The site on this YdhG-like domain-containing protein, from a Flavobacteriaceae bacterium, posed a problem of mixed chemistry. Leucines and aromatic rings lay among acidic and basic side chains, so a binder had to cover nonpolar surface while accommodating polar groups that would otherwise face water. The binder was a 123-residue nanobody, numbered sequentially rather than by an antibody scheme. All structures and binding outcomes described here were computed, and none was measured in an assay.

Target sequence: MLTSASFDELLELTEEHLKPILMGLRQLILAQDPQACEVVRLGDRAASYGIGPKRMSEAYVYILPYTNWVNLGFYQGVKFLEHSQLLEGNGKRLRHIKIRTIAQLQDEELKRLLDIAIIERKAALKL

Starting nanobody: QVQLVESGGGLVQAGGSLRLSCAASGRTLSNNTMAWFRQAPGKEREFVAAVSDGDETYYADSVKGRFTISRDNAKNTVFLQMNSLKPEDTAVYYCAALFPDADTLTPESVAYWGQGTQVTVSS

Folding the sequences together gives this model.
Amino acid sequence: MLTSASFDELLELTEEHLKPILMGLRQLILAQDPQACEVVRLGDRAASYGIGPKRMSEAYVYILPYTNWVNLGFYQGVKFLEHSQLLEGNGKRLRHIKIRTIAQLQDEELKRLLDIAIIERKAALKL
Amino acid sequence: QVQLVESGGGLVQAGGSLRLSCAASGRTLSNNTMAWFRQAPGKEREFVAAVSDGDETYYADSVKGRFTISRDNAKNTVFLQMNSLKPEDTAVYYCAALFPDADTLTPESVAYWGQGTQVTVSS
């Protein structure tokens, strides 16, 4: 498993029982998009994944460890509500899924939502 | 690193007013929901008031109509105007910055805490 120095710093800030979830989400995202641009922002305590490094226009998902779960966030999540009942949140565009257990990473709906989010951002940027 | 510093606490008689301030440093928090929590002796820390990045405000039922939260993003500062104070408002008041994607107004949603300021309301 390969982690960057910046991701390792996020991992250090992550509760011990959540580290397998954070690493597992990272692996799932990079498996779906090996060319993902990972940006770790320690001020937000999050890592974002996008077509490029810009959070507001180029990122499709992020991972953010809370105390008792990891948010898998979807920057355009409001567009995907008809595709899944897993999405939570009340922001203008942002939705997330709370990942509380490693077993949740086996849910095929996560992989499907990740694919939808990656495709949406590529289409939006005309790639 | 983000730091939140509260001021304006003190001793006040019931029916009086206080204005709390929270100065943020280290980064701009204009995209964060900012909140006040309080903790009375022997009790859990509880939500008091919040202001979103879109300037929407939220209040605990116990303080509605008496407290007003506001923010000044140019000064990176959050305020809590407390009117008609009651002895049960006595607590340490904490400034808080919530995670940008927080969907609850609970301590679990807080990314950064201030050190707290004491408010004591005498009868």

Initially, the binder's third variable loop (CDR3) supplied most of the interface, while Arg27 in its first (CDR1) formed a salt bridge with target Asp44. Each trial applied substitutions to the best binder so far, termed the reference.

## Trial 1

Pro100→Phe + Ala111→Ser altered CDR3, where Pro100 had no stable contact and the Ala111 backbone hydrogen-bonded to target Arg45. Against the target, the pair made for a far better predicted binder, which became the reference. Phe100 packed against target Asp44, Tyr62, Leu64 and Leu94, and Ser111 kept the backbone bond. Burial of this largely nonpolar patch plausibly helped, although the trial did not separate the substitutions.

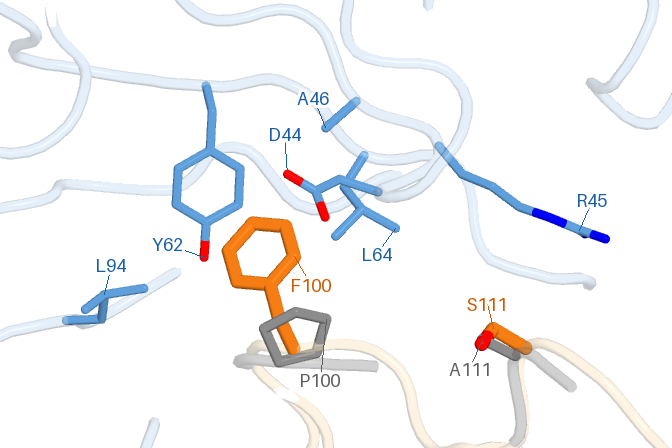
Pro100→Phe + Ala111→Ser, with old side chains gray, new ones orange, and target residues including Arg45, Tyr62 and Leu64 blue. These views use one predicted model apiece and draw its polar contacts as dashes; only those that persist from model to model count as bonds in the text.

## Trial 2

Asp103→Glu + Ser109→Thr enlarged two CDR3 residues. Asp103 formed a salt bridge with target Lys98 near target Glu88, and Ser109 grazed target Tyr66. Applied to this binder, the pair was predicted to be detrimental to binding. Glu103 kept both charged neighbours and engaged target Gly89 and His96, while Thr109 rested against target Tyr66. These added contacts did not explain the decline.

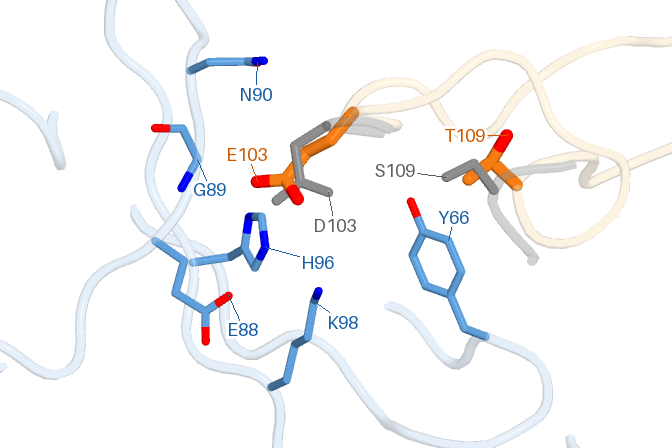
Asp103→Glu + Ser109→Thr with target Tyr66, Glu88, His96 and Lys98.

## Trial 3

Phe99→Tyr + Asp101→Ala changed a CDR3 ring lying against target Arg45, Leu64 and Tyr66, and an aspartate hydrogen-bonded to target Tyr62, Tyr66 and Asn71. This variant was predicted to bind far worse. The binder shifted, Tyr99 met target Asp44 and Arg45, and Ala101 held only target Tyr62. Losing the carboxylate's hydrogen bonds was a likely, though not isolated, cause.

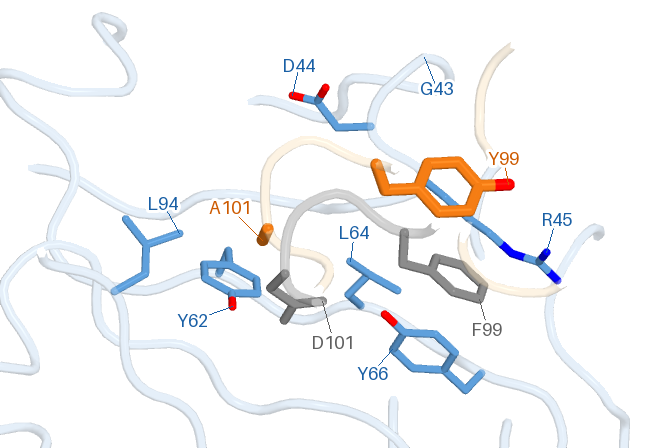
Phe99→Tyr + Asp101→Ala with target Asp44, Arg45, Tyr62 and Tyr66.

## Trial 4

Thr28→Ser + Leu29→His + Tyr112→Trp replaced two CDR1 residues without lasting contacts and a CDR3 tyrosine touching target Gly43 and Arg45. The combination made for a better predicted binder and was carried forward. His29 lay against target Arg41, and its backbone bonded to target Asp44 and Arg55. Binder Ser30 gained hydrogen bonds to target Asp44 as binder Arg27 lost its salt bridge, and Trp112 added packing against target Gly43. Either loop could have supplied the gain.

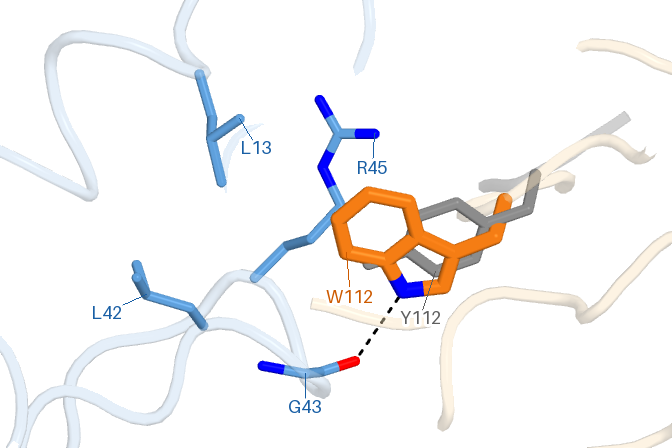
Tyr112→Trp with target Leu13, Leu42, Gly43 and Arg45.

## Trial 5

Asp101→Leu placed a similarly sized nonpolar side chain where the aspartate bonded to target Tyr62, Tyr66 and Asn71. The substitution was predicted to be highly detrimental to binding. No reliable binding geometry emerged, probably because a leucine side chain cannot accept hydrogen bonds from these hydroxyl and amide groups.

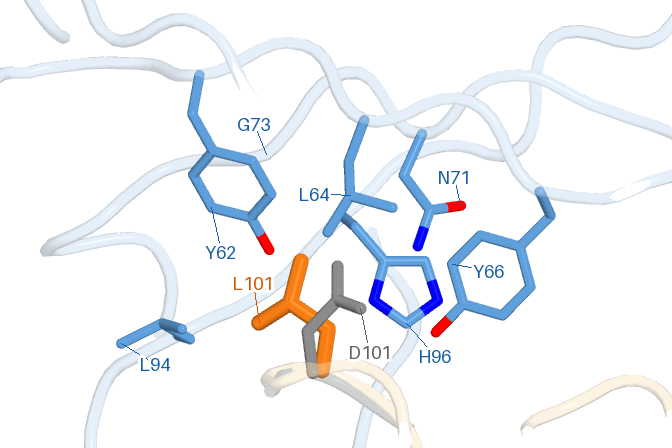
Asp101→Leu, overlaid on the reference pose, with target Tyr62, Tyr66 and Asn71.

## Trial 6

Phe100→Asn + Ala102→Gly + Asp103→Val changed the ring covering the patch around target Leu64, an alanine brushing target Tyr66, and the partner of target Lys98. For this variant, the prediction was far weaker binding. Its placement was uncertain, but lost nonpolar burial, a missing salt bridge and a more flexible loop could each have contributed.

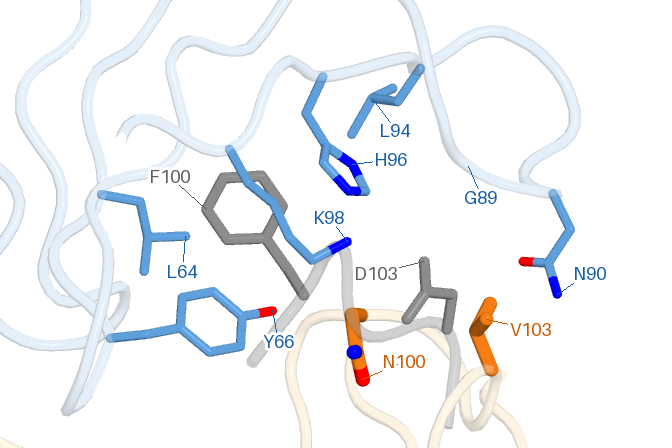
Phe100→Asn + Asp103→Val, overlaid on the reference pose, with target Leu64, Leu94 and Lys98.

## Trial 7

Ser109→Arg put a long cation where the serine only skimmed target Tyr66. Against the target, it made for a far worse predicted binder. Arg109 packed against target Tyr66 and Trp69 but approached target Lys98, and binder His29 and Ser30 lost contacts. Charge repulsion and added bulk may have outweighed the new packing.

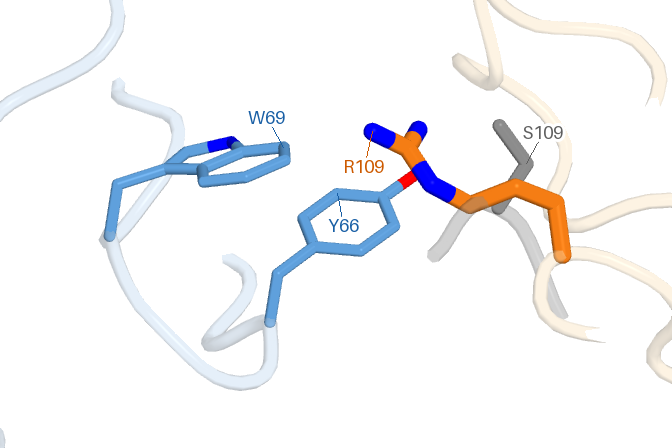
Ser109→Arg with target Tyr66 and Trp69.

## Trial 8

Phe99→His + Asp103→Asn + Ser111→Thr altered the ring beside target Leu64, the charge paired with target Lys98, and a residue whose backbone bound target Arg45. Together they were predicted to be strongly detrimental to binding. The complex could not be modelled with confidence. Neutralizing binder position 103 would remove its salt bridge, though its share of the loss remained unknown.

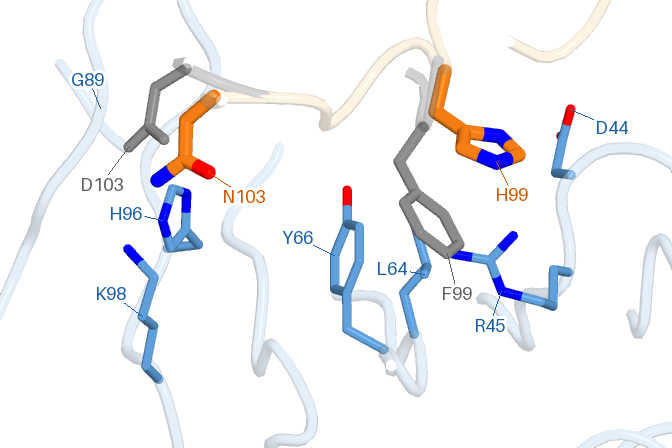
Phe99→His + Asp103→Asn with target Arg45, Leu64, Tyr66 and Lys98.

## Trial 9

Arg27→Asn + Ser111→Gln replaced an arginine now in marginal contact with target Gly43 and the serine bonded to target Arg45. This variant was expected to bind about as well as the reference, which was retained. Gln111 bonded to the backbone of target Gly43, while binder Trp112 lost its own bond there and its packing against target Arg45. Binder Asp103 also engaged target His96, so gains and losses may have cancelled.

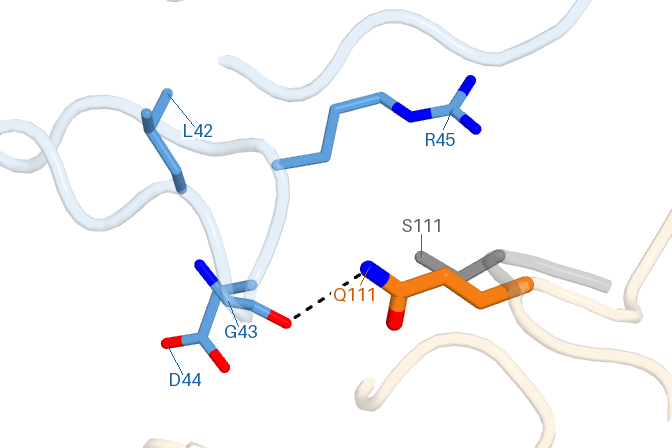
Ser111→Gln with target Leu42, Gly43, Asp44 and Arg45.

## Trial 10

Ser30→Asp + Phe100→Met + Ser111→Asp changed the serines bonded to target Asp44 and Arg45, respectively, and the ring on the nonpolar patch. The set made for a far worse predicted binder, with no dependable pose. Asp30 may have repelled target Asp44, and flexible methionine may have covered the patch less well than a flat ring.

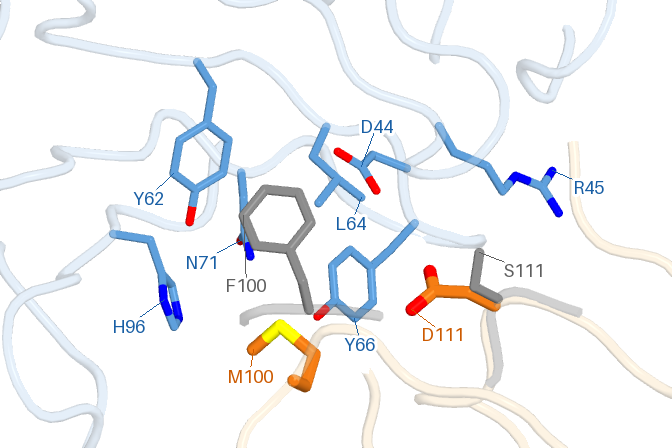
Phe100→Met + Ser111→Asp, overlaid on the reference pose, with target Asp44, Arg45, Tyr62 and Leu64.

## Trial 11

His29→Asp + Phe99→Gly + Ala102→Pro replaced the histidine contacting target Arg41, Asp44 and Arg55, and two CDR3 residues beside target Tyr66. Applied together, they were predicted to be very detrimental to binding. Without a trustworthy pose, the cause was unresolved. An acid near target Asp44 and altered CDR3 backbone geometry were both candidates.

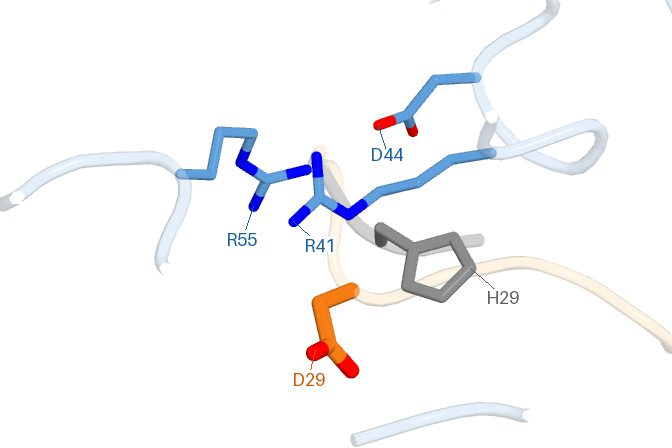
His29→Asp with target Arg41, Asp44 and Arg55.

## Trial 12

Arg27→Phe + Asp101→Pro + Ser109→Asp changed the aspartate bonded to target Tyr62, Tyr66 and Asn71, plus residues lightly touching target Gly43 and Tyr66. This variant was computed to bind far worse and could not be placed reliably. Proline lacks the carboxylate and restricts the backbone, a plausible cause given trial 5, although the other substitutions may have contributed.

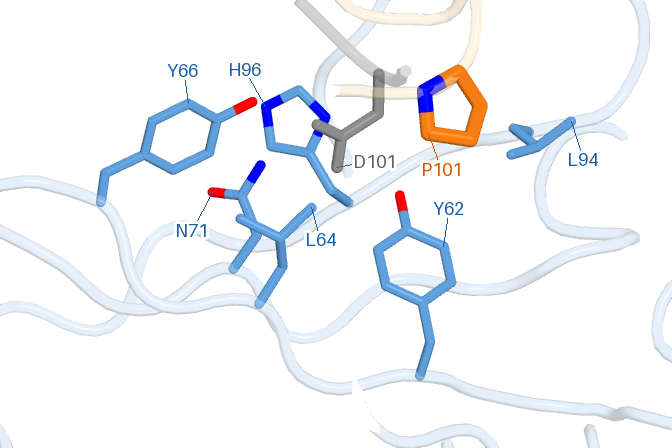
Asp101→Pro with target Tyr62, Tyr66 and Asn71.

## Trial 13

His29→Phe + Ser109→Ala removed polar groups from residues beside target Arg41 and Tyr66, respectively. Against the target, the pair made for a far worse predicted binder. The nanobody moved, neither new residue held a contact, and binder Ser30 lost its bonds to target Asp44. This suggested that an aromatic ring alone could not stand in for histidine, though Ala109 was not ruled out as a cause.

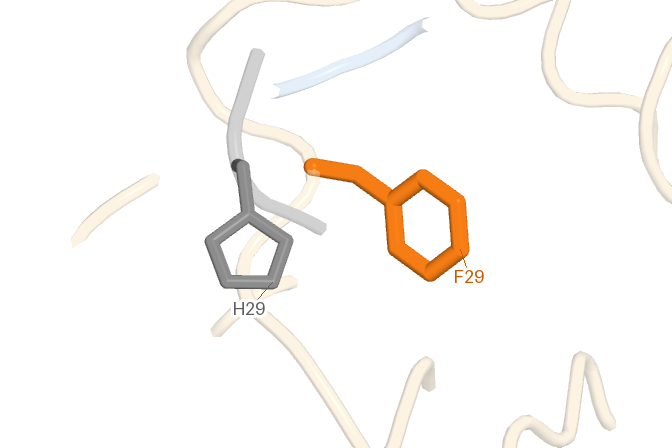
His29→Phe, with the reference binder overlaid on the variant's pose.

## Trial 14

His29→Gln + Asp101→His + Ser111→Gln altered residues whose target partners included Arg41, Asn71 and Arg45, respectively. The combination was predicted to be detrimental to binding. In a displaced pose, His101 packed against target Asp44, Tyr62 and Leu94 and bonded to target Tyr75, while Gln29 made no lasting contact. The new interactions apparently did not repay the loss of the aspartate's network and the CDR1 bonds.

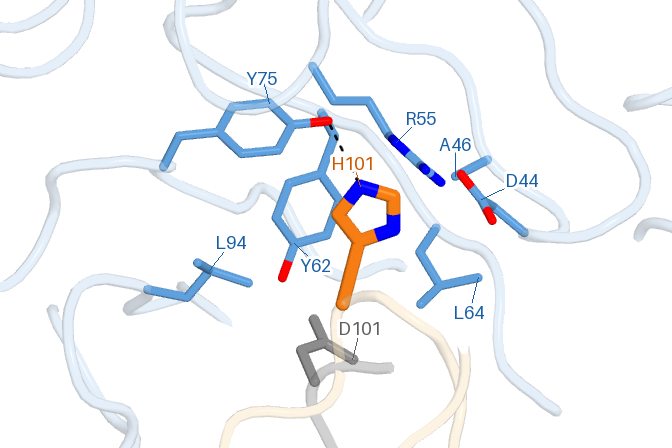
Asp101→His with target Asp44, Tyr62, Tyr75 and Leu94.

## Trial 15

His29→Val + Glu108→Tyr + Ser111→Thr changed residues contacting target Arg41, Trp69 and Arg45, respectively. For this variant, the prediction was much weaker binding. Thr111 preserved the backbone bond, but Val29 disengaged, binder Ser30 released target Asp44, and Tyr108 only skirted the target loop from Tyr66 to Trp69. Looser contact in either binder loop could have been responsible.

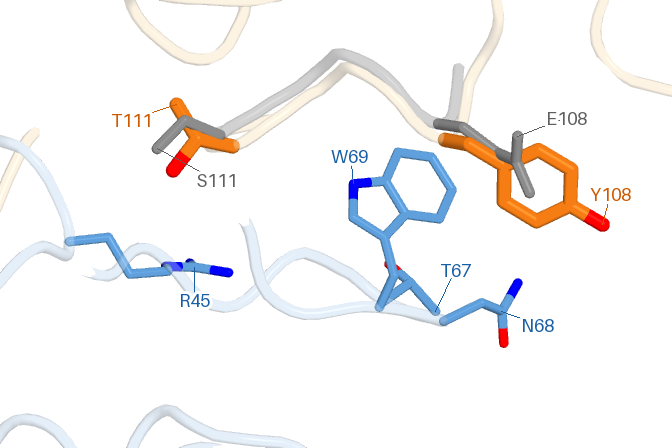
Glu108→Tyr + Ser111→Thr with target Arg45, Thr67, Asn68 and Trp69.

## Trial 16

Phe100→Pro restored the starting residue where the ring covered target Asp44, Ala46, Tyr62, Leu64 and Leu94. The reversion made for a far worse predicted binder. Pro100 scarcely reached target Leu94, and some CDR1 contacts also disappeared. This isolated the value of Phe100, probably a matter of reaching and burying the patch.

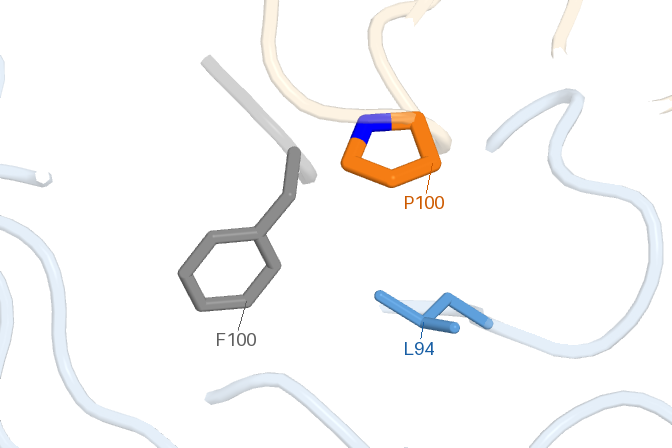
Phe100→Pro near target Leu94, with the reference binder overlaid on the variant's pose.

## Trial 17

Phe100→Trp enlarged the ring lying on that same patch. Applied to this binder, it was predicted to be detrimental to binding. Trp100 retained most of the packing and bonded to the backbone of target Asp44, but no longer packed against target Ala46, and binder His29 and Ser30 lost contacts. The larger indole seemed to fit only at the expense of CDR1.

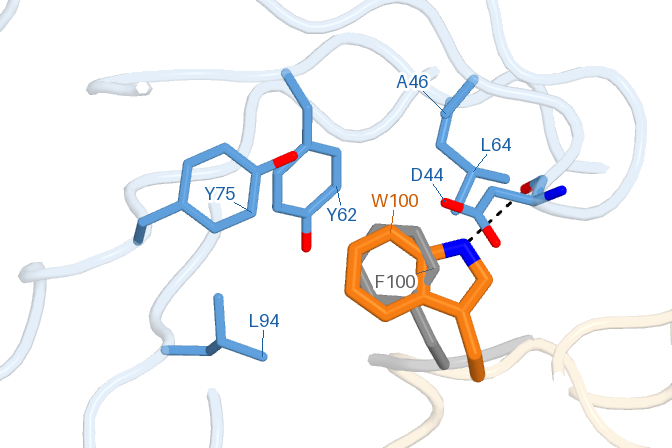
Phe100→Trp with target Asp44, Ala46, Tyr62, Leu64 and Leu94.

## Trial 18

Phe99→Gly removed the side chain resting against target Arg45, Leu64 and Tyr66. This variant was predicted to bind better and became the reference. Gly99 merely grazed target Tyr66, and binder Trp112 lost its bond to target Gly43, so contacts did not explain the gain. Glycine may have eased crowding or backbone strain in CDR3. The loss in trial 11 therefore probably involved the accompanying substitutions.

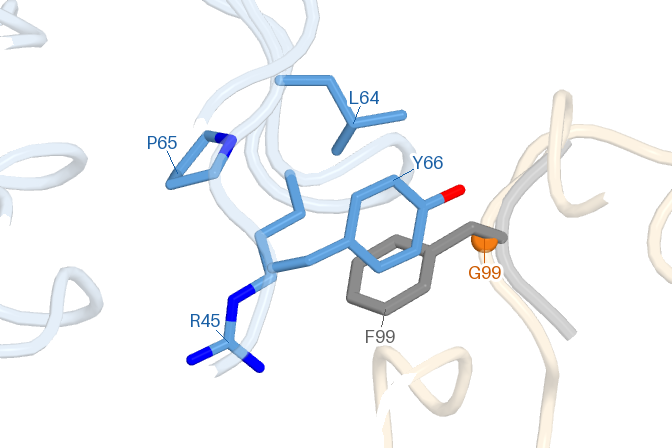
Phe99→Gly with target Arg45, Leu64, Pro65 and Tyr66.

## The resulting design

The best design was that of trial 18, carrying Thr28→Ser + Leu29→His + Phe99→Gly + Pro100→Phe + Ala111→Ser + Tyr112→Trp. It was predicted to bind far better than the starting nanobody, and its interface was modelled with confidence.

Final sequence: QVQLVESGGGLVQAGGSLRLSCAASGRSHSNNTMAWFRQAPGKEREFVAAVSDGDETYYADSVKGRFTISRDNAKNTVFLQMNSLKPEDTAVYYCAALGFDADTLTPESVSWWGQGTQVTVSS

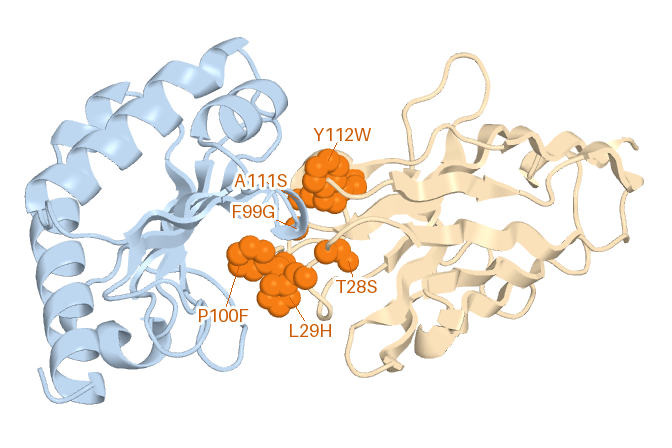
The final complex, with the target pale blue, the binder pale orange and side chains that differ from the start as orange spheres.

## What the target favored

The predictions favored a nonpolar ring next to a hydrogen-bond acceptor at the centre of CDR3. Binder Phe100 covered the patch around target Tyr62, Leu64 and Leu94, where proline appeared too short and tryptophan too large. Binder Asp101 bonded to target Tyr62, Tyr66 and Asn71, and every variant lacking it fared worse. Beside them, glycine was preferred to phenylalanine at position 99.

Support for the surrounding binder positions came mainly from contacts and combined substitutions. In the favored design, Asp103 paired with target Lys98, Glu108 met target Asn68 and Trp69, and Trp112 packed against target Leu13 and Arg45. Ser111 and His29 bonded through their backbones to target Arg45 and Asp44, respectively. Position 111 tolerated glutamine in one combination, whereas every variant replacing His29 lost predicted binding.

The predictions argued against removing the binder's carboxylate at 101, resizing its ring at 100, or placing arginine at 109 near target Lys98. Added local contacts were a poor guide on their own, particularly when CDR1 lost its hold around target Asp44.